The target is the acyl-CoA thioester hydrolase YbgC from Planctomycetota.

Target sequence: MTKRKLQNSICETQIIPRYSETDQGGIVHNSVYSIYFEIGRTELLRENGMAYSFLEENNCRMVVAEIQVKFRKPAYYDQKLTLRTECTNVTKAKIEHTYTLFRDDTKVTVAEGKTIVACVDGEGKPVKIPDFLYPAD

Starting binder sequence: MEITLFWDGDHLILRLEITDPDLRAFAPNGRVRRMIIEVEIDEPSDFDFAERIKRYAEREFGVRR

Computed backbone of the complex, before any changes:
Amino acid sequence: MTKRKLQNSICETQIIPRYSETDQGGIVHNSVYSIYFEIGRTELLRENGMAYSFLEENNCRMVVAEIQVKFRKPAYYDQKLTLRTECTNVTKAKIEHTYTLFRDDTKVTVAEGKTIVACVDGEGKPVKIPDFLYPAD
Amino acid sequence: MEITLFWDGDHLILRLEITDPDLRAFAPNGRVRRMIIEVEIDEPSDFDFAERIKRYAEREFGVRR
Repeated sequence: MTKRKLQNSICETQIIPRYSETDQGGIVHNSVYSIYFEIGRTELLRENGMAYSFLEENNCRMVVAEIQVKFRKPAYYDQKLTLRTECTNVTKAKIEHTYTLFRDDTKVTVAEGKTIVACVDGEGKPVKIPDFLYPAD
Repeated sequence: MEITLFWDGDHLILRLEITDPDLRAFAPNGRVRRMIIEVEIDEPSDFDFAERIKRYAEREFGVRR
């Protein structure tokens, strides 16, 4: 299959913040959200049958160029959360993903996010976004 | 780090914008060029949350004196 496309552009992933991810008040650290977003992107690829090794075999390593996080409410250790990750735009130069993190029990949005992702080769040089990362029509 | 407090419609927003070189410690390979953190302040209690986010960002991304 040489003309594969992204069949699913949305993925939901369960997140349960760990104690080590929180400050002394029990609130999840800012930097941890970038890790949650990476988990979401990784799971989205996996649901499309793409492991990171497949990307590397195709001369593509994803790197994050920009991170945006908008906090609405604090998230706490041991809360059951859902991270909804969506691939919203793909161009020759970049992939945009959006994120919504919400509490499972109340459906209250905790945070929203956006990342700008590029592909680089094994030498770290920018390459075009491969066709298999574009959404199917 | 640039810190802005502004209204976006009826929502009060605290925005923290972090760009190179302040991001080097966070992204040691130098690939993350811009990080935007916002906190929406809708209720009085959100000010305490916003202050916590600001303090953590200052510590993480280094507002140097």

All the structures and changes in binding discussed here are predictions from a computer model, and none is a laboratory measurement.

## Candidate 1: positions 26, 34, 40 and 43

We begin with F26Y, R34D, E40K and E43R in the binder. Predicted affinity falls sharply, and the model cannot settle on a complex. In the starting design, the binder's Arg34, Glu40 and Glu43 form salt bridges with the target's Glu66, Arg72 and Lys73, respectively. All three charges are now reversed, so repulsion is a likely cause, though we cannot separate it from the change at Phe26, which rests against target Ser31. We keep the starting design.

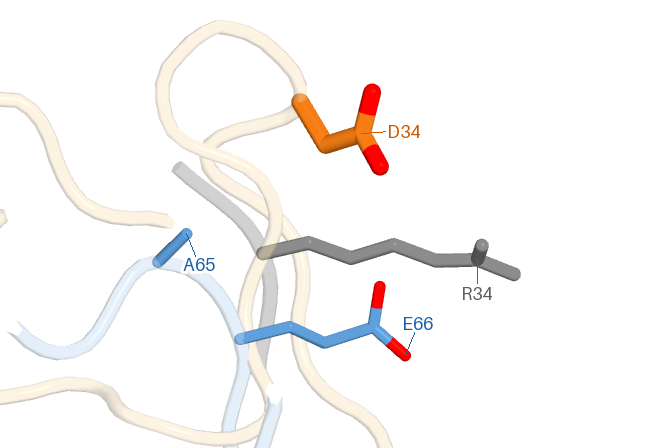
R34D, laid onto the earlier design's pose near target Ala65 and Glu66, with the old side chain gray, the new one orange and target residues blue. Dashes in these pictures mark polar contacts in a single prediction; the text follows the consensus of the predictions, so the two can differ.

## Candidate 2: positions 53 and 57

With I53V and A57G, both in the binder's second helix, predicted affinity stays about level. Ile53 packs against target Asn30 and Phe71, whereas the shorter valine only grazes them. Glycine gives up Ala57's faint contact with Asn30. This patch seems to tolerate some trimming, but neither replacement is kept.

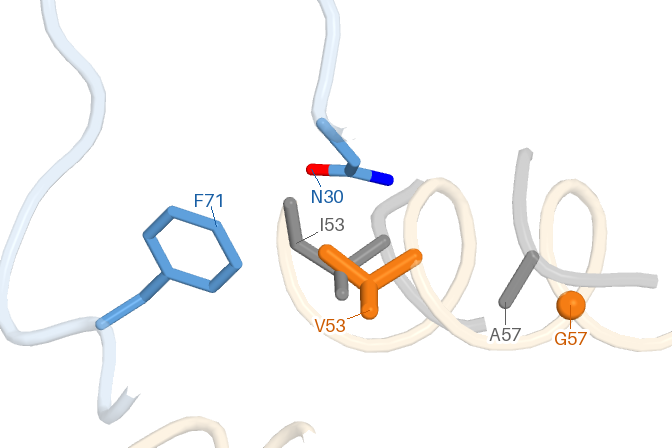
I53V and A57G beside target Asn30 and Phe71.

## Candidate 3: positions 26 and 40

Next come F26G and E40Y, which leave predicted affinity essentially unchanged. Glycine loses the contact with target Ser31. Tyr40, on the binder's third strand, trades the salt bridge to target Arg72 for packing against it, and keeps the backbone hydrogen bond to target Phe71. An aromatic ring can lie along an arginine, which may offset the lost charge pair. The starting design stays.

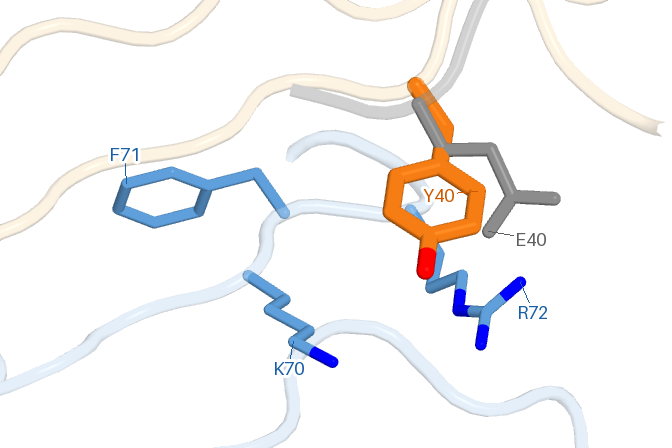
E40Y with target Lys70, Phe71 and Arg72.

## Candidate 4: positions 53 and 60

Predicted affinity falls with I53Y and E60Q, and no reliable pose emerges. Tyrosine may be too bulky for the space Ile53 fills against target Asn30 and Phe71. Glutamine could also alter the hydrogen bonds that binder Glu60 makes with target Ser31. We drop both.

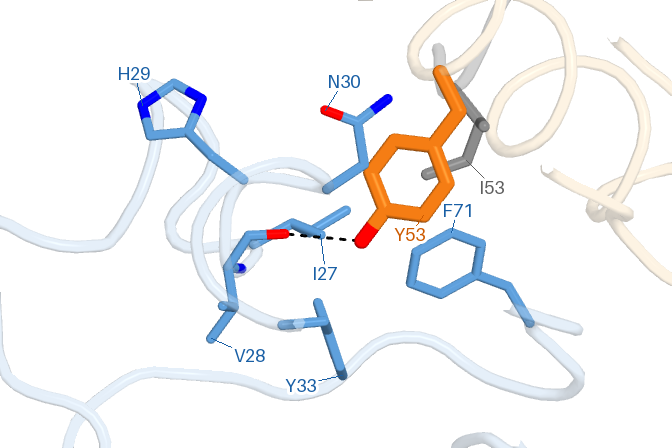
I53Y among target Ile27, His29, Asn30, Tyr33 and Phe71.

## Candidate 5: positions 38 and 40

This candidate carries E38V and E40K, and predicted affinity falls. The binder's Val38 preserves the backbone hydrogen bonds to target Val69 and Phe71 and the packing on Lys70. Binder Lys40, however, puts a positive charge next to target Arg72, where glutamate made a salt bridge. Since a neutral tyrosine was tolerated here, repulsion looks more costly than simply losing the bridge. Neither replacement goes forward.

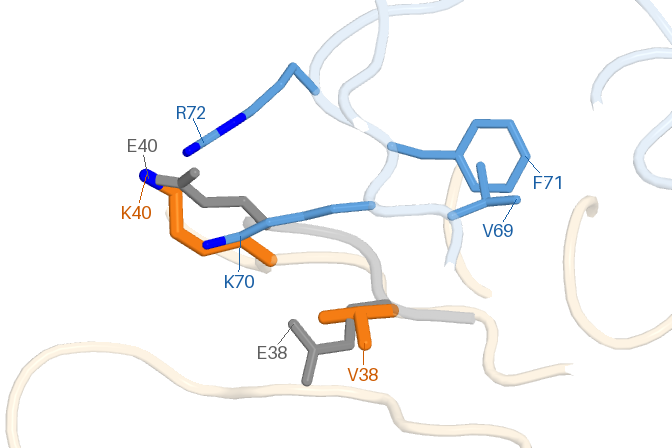
E38V and E40K along target Val69, Lys70, Phe71 and Arg72.

## Candidate 6: positions 37 and 56

Now take I37Y and Y56E. Predicted affinity rises. On the binder's third strand, Ile37 reaches only target Phe71, while tyrosine also covers Asn30 and Val69. On the helix, Tyr56 just brushes target Asn30, but glutamate packs against His29 and Asn30 and hydrogen-bonds to His29 and the Asn30 backbone.

These gains apparently outweigh placing Glu56 near the target's negative Asp23 and losing the contact between binder Phe49 and target Ile27. Either replacement could be responsible, and both enter the best design so far.

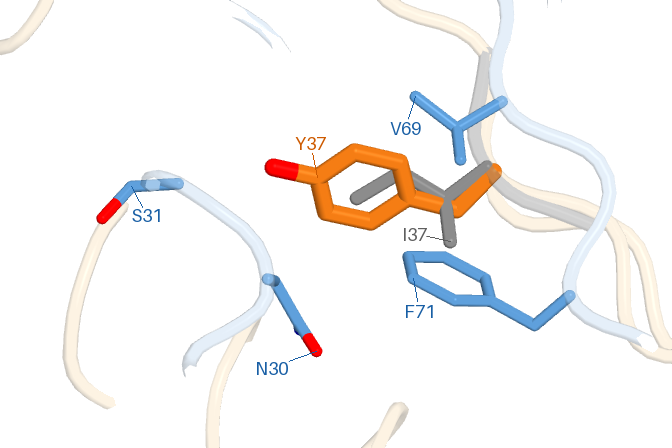
I37Y with target Asn30, Ser31, Val69 and Phe71.

## Candidate 7: positions 37 and 49

Y37I and F49P follow, and predicted affinity falls steeply, leaving no trustworthy pose. Returning to isoleucine presumably gives up the tyrosine's wider contact, though the starting design docks with isoleucine here. That makes proline the stronger suspect: it can disrupt the binder's helix, and it removes the ring that packs against target Phe71, Lys73 and Pro74. Tyr37 and Phe49 stay.

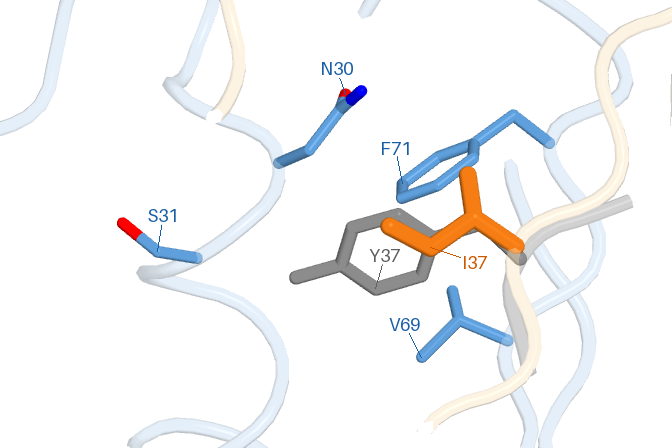
Y37I near target Asn30, Ser31, Val69 and Phe71.

## Candidate 8: positions 46, 52 and 53

Here the replacements are D46T, R52F and I53M, all on the second helix. The fall in predicted affinity is large, and the binder's placement becomes uncertain. In the best design so far, Arg52 pairs with target Asp23 and packs on Ile27. Phenylalanine cannot supply that charge. Threonine also removes a negative charge near target Lys73, and methionine reshapes the contact with Asn30 and Phe71, so the cause may be shared. All three are discarded.

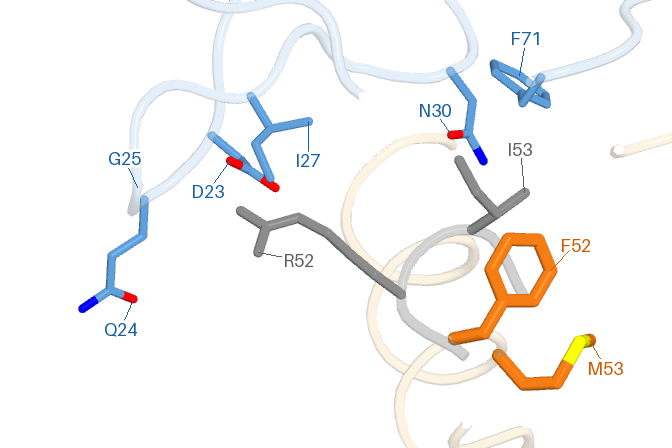
R52F and I53M, laid onto the earlier design's pose, with target Asp23, Ile27, Asn30 and Phe71.

## Candidate 9: positions 34, 36 and 60

When R34K, I36T and E60L come together, predicted affinity falls. Binder Lys34 still touches target Glu66 but lacks arginine's salt bridge. Thr36 keeps the backbone bonds to target Ile67 and Val69 while presenting a more polar side chain to Gln68. Leu60, like the glutamate before it, only skims target Ser31. Elsewhere, binder Glu56 loses its hydrogen bond to target His29. The lost polar contacts may add up, and we keep none of these replacements.

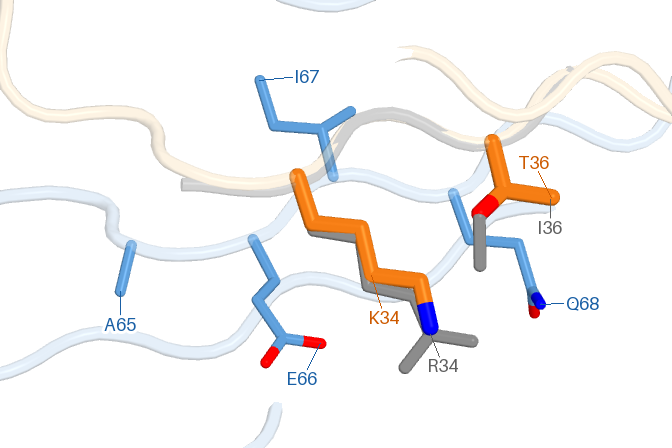
I36T and R34K opposite target Ala65, Glu66, Ile67 and Gln68.

## Candidate 10: positions 36, 38 and 52

For I36L, E38R and R52F, predicted affinity falls a long way, with no dependable complex to inspect. Arginine at binder position 38 would bring a positive charge beside target Lys70. Phenylalanine again rules out the salt bridge to target Asp23, and leucine is less suited to a strand than isoleucine. Any of these could contribute, and the best design so far is unchanged.

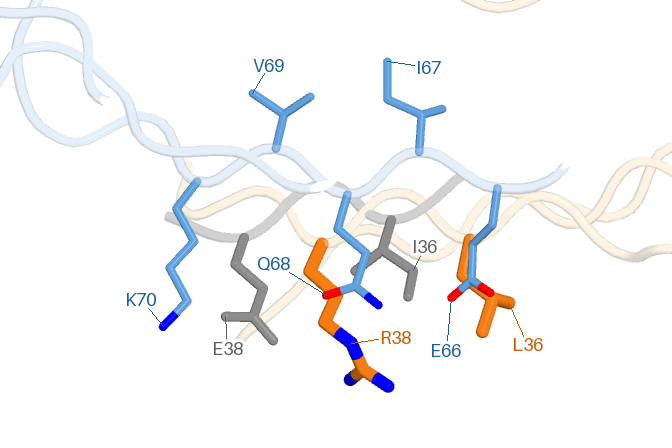
E38R and I36L along the target strand from Glu66 to Lys70.

## Candidate 11: positions 18, 31 and 60

We turn to I18M, R31T and E60M, with which predicted affinity rises. In a binder loop, Arg31 packs on target Val63 and hydrogen-bonds to the backbone of Gly124. Threonine keeps the packing but bonds to the backbone of Val64 instead, plausibly securing this end of the strand pairing. Position 18 has no stable contact with either side chain, and position 60 remains at the fringe of target Ser31. Thr31 offers the clearest explanation, although it is not tested alone. All three are carried forward.

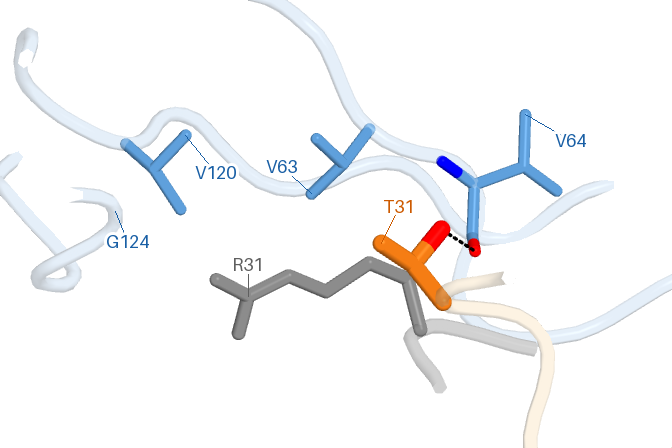
R31T with target Val63, Val64, Val120 and Gly124.

## Candidate 12: positions 21, 34, 36 and 53

The replacements are P21E, R34K, I36V and I53V, and predicted affinity rises. Binder position 21 makes no lasting contact before or after. Lys34 gives up the salt bridge to target Glu66, Val36 preserves isoleucine's contacts, and Val53 keeps its packing on target Phe71 but loses that on Asn30. Binder Met35 also leaves target Ile67.

The contacts do not explain this gain. They do show that the Glu66 bridge is dispensable in this setting, so its loss need not account for the fall in candidate 9. All four join the best design so far.

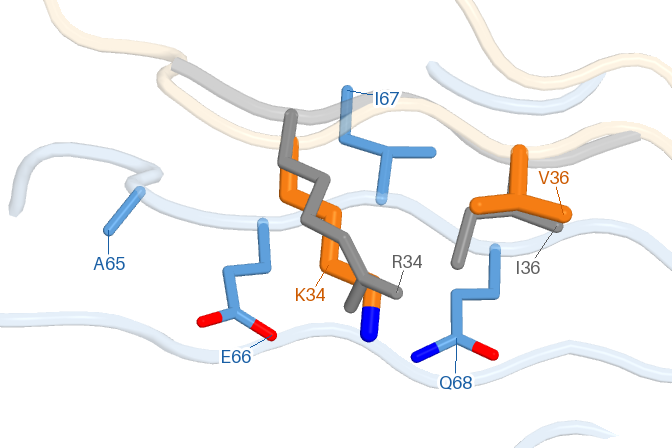
R34K and I36V facing target Ala65, Glu66, Ile67 and Gln68.

## Candidate 13: positions 36, 39 and 43

With V36P, V39A and E43R, predicted affinity falls heavily and the pose is unresolved. The binder's Val36 makes backbone hydrogen bonds with target Ile67 and Val69, and proline has no amide hydrogen to sustain that pairing. Alanine shrinks the side chain resting on target Phe71, while arginine turns the attraction to target Lys73 into likely repulsion. We keep none of them.

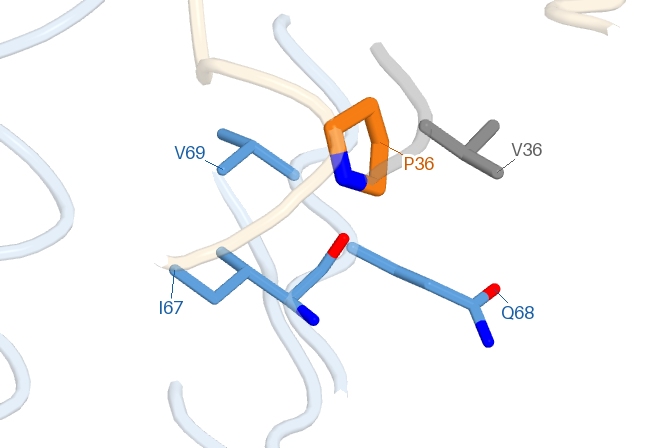
V36P, laid onto the earlier design's pose, beside target Ile67, Gln68 and Val69.

## Candidate 14: positions 31 and 36

Consider T31M and V36L, for which predicted affinity falls. Binder Leu36 makes the same contacts as valine. Met31 still packs on target Val63 but loses threonine's hydrogen bond to the Val64 backbone, and the neighboring binder Val32 loses both its backbone bond and its packing with Val64. This loosening suggests that the small hydroxyl-bearing side chain helps hold the loop in place. Thr31 and Val36 remain.

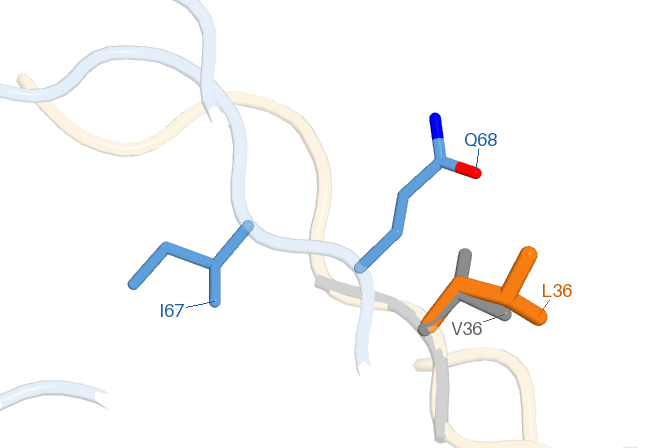
V36L next to target Ile67 and Gln68.

## Candidate 15: positions 34, 49 and 52

K34V, F49T and R52M bring a large fall in predicted affinity, and the model finds no convincing arrangement. Threonine is probably too small to replace Phe49 against target Phe71, Lys73 and Pro74. Methionine cannot pair with target Asp23, and valine removes the positive charge near target Glu66. We cannot rank these losses, and all three replacements are set aside.

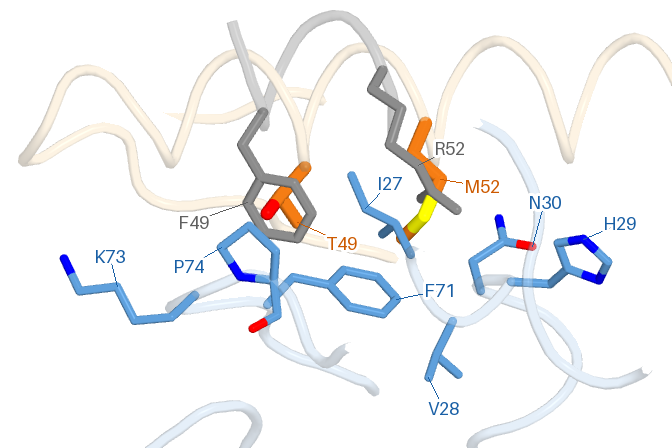
R52M and F49T with target Ile27, Asn30, Phe71, Lys73 and Pro74.

## Candidate 16: positions 34 and 52

After K34N and R52H, predicted affinity falls. Binder Asn34 retains lysine's contacts but not its charge. His52 still packs on target Ile27, yet offers Asp23 a hydrogen bond in place of a salt bridge. Binder Glu56 now sits close to Asp23, suggesting that Arg52 also buffers these two negative charges. Binder Val32 loses its backbone bond to target Val64 as well. Lys34 and Arg52 are retained.

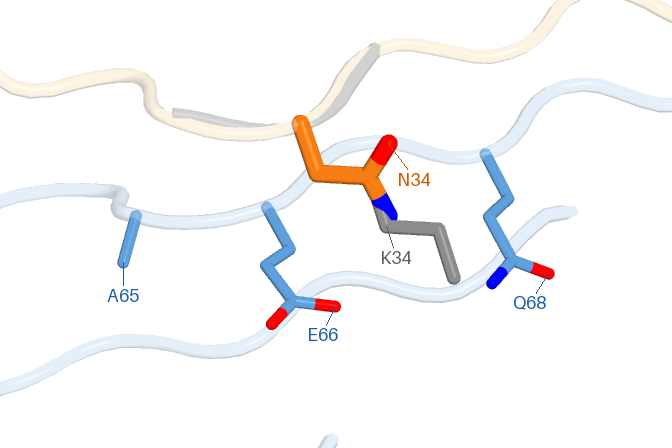
K34N near target Ala65, Glu66 and Gln68.

## Candidate 17: positions 33, 46 and 53

Under R33W, D46Q and V53S, predicted affinity falls sharply and no pose is well supported. Binder Arg33 bonds to target Ala65 through its backbone, which a bulky tryptophan might displace. Glutamine cannot keep Asp46's salt bridge to target Lys73, and serine removes a nonpolar contact with target Phe71. These replacements are not kept.

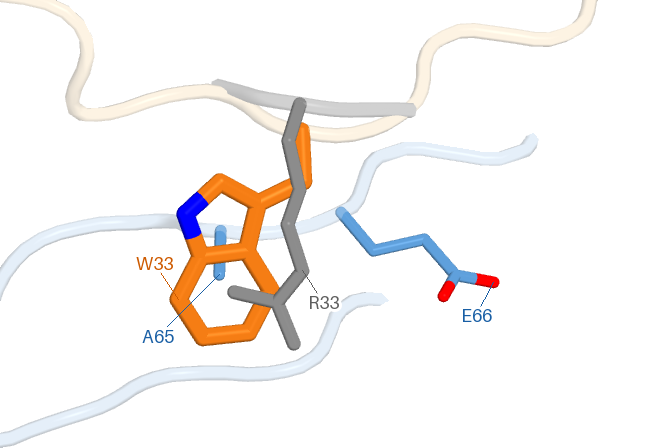
R33W beside target Ala65 and Glu66.

## What this target wants

The best design overall is candidate 12, which combines I18M, P21E, R31T, R34K, I36V, I37Y, I53V, Y56E and E60M. Its modelled interface is confident, and its predicted affinity is far above that of the starting design.

Final binder sequence: MEITLFWDGDHLILRLEMTDEDLRAFAPNGTVRKMVYEVEIDEPSDFDFAERVKREAERMFGVRR

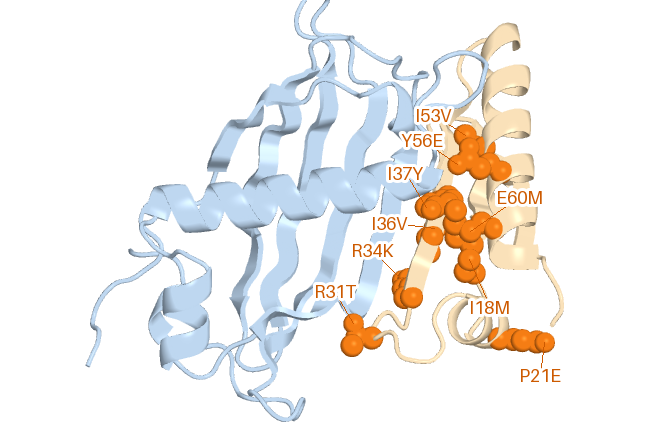
The final complex, with the target pale blue, the binder pale orange and side chains that differ from the start as orange spheres.

The predictions favor a binder whose residues 32 to 40 pair through their backbone with the target from Val64 to Phe71. They favor threonine at binder position 31 to anchor one end, and valine or isoleucine at 36. Around target Phe71, they favor a nonpolar cluster: aromatic rings at binder positions 37 and 49, and compact side chains such as valine at 39 and 53.

For charge, they favor acidic binder residues at 43 and 46 facing target Lys73, and glutamate or a neutral tyrosine at 40 facing Arg72. Arginine at binder position 52 suits target Asp23, glutamate at 56 suits His29 and Asn30, and a positive side chain at 34 suits Glu66 even without a salt bridge.

Most replacements are tested in groups, so these preferences are inferences. The predictions argue against proline in the pairing strand or contacting helix, positive charges facing target Lys70, Arg72 or Lys73, removal of the binder's Arg52, and small polar or oversized side chains in the cluster around target Phe71.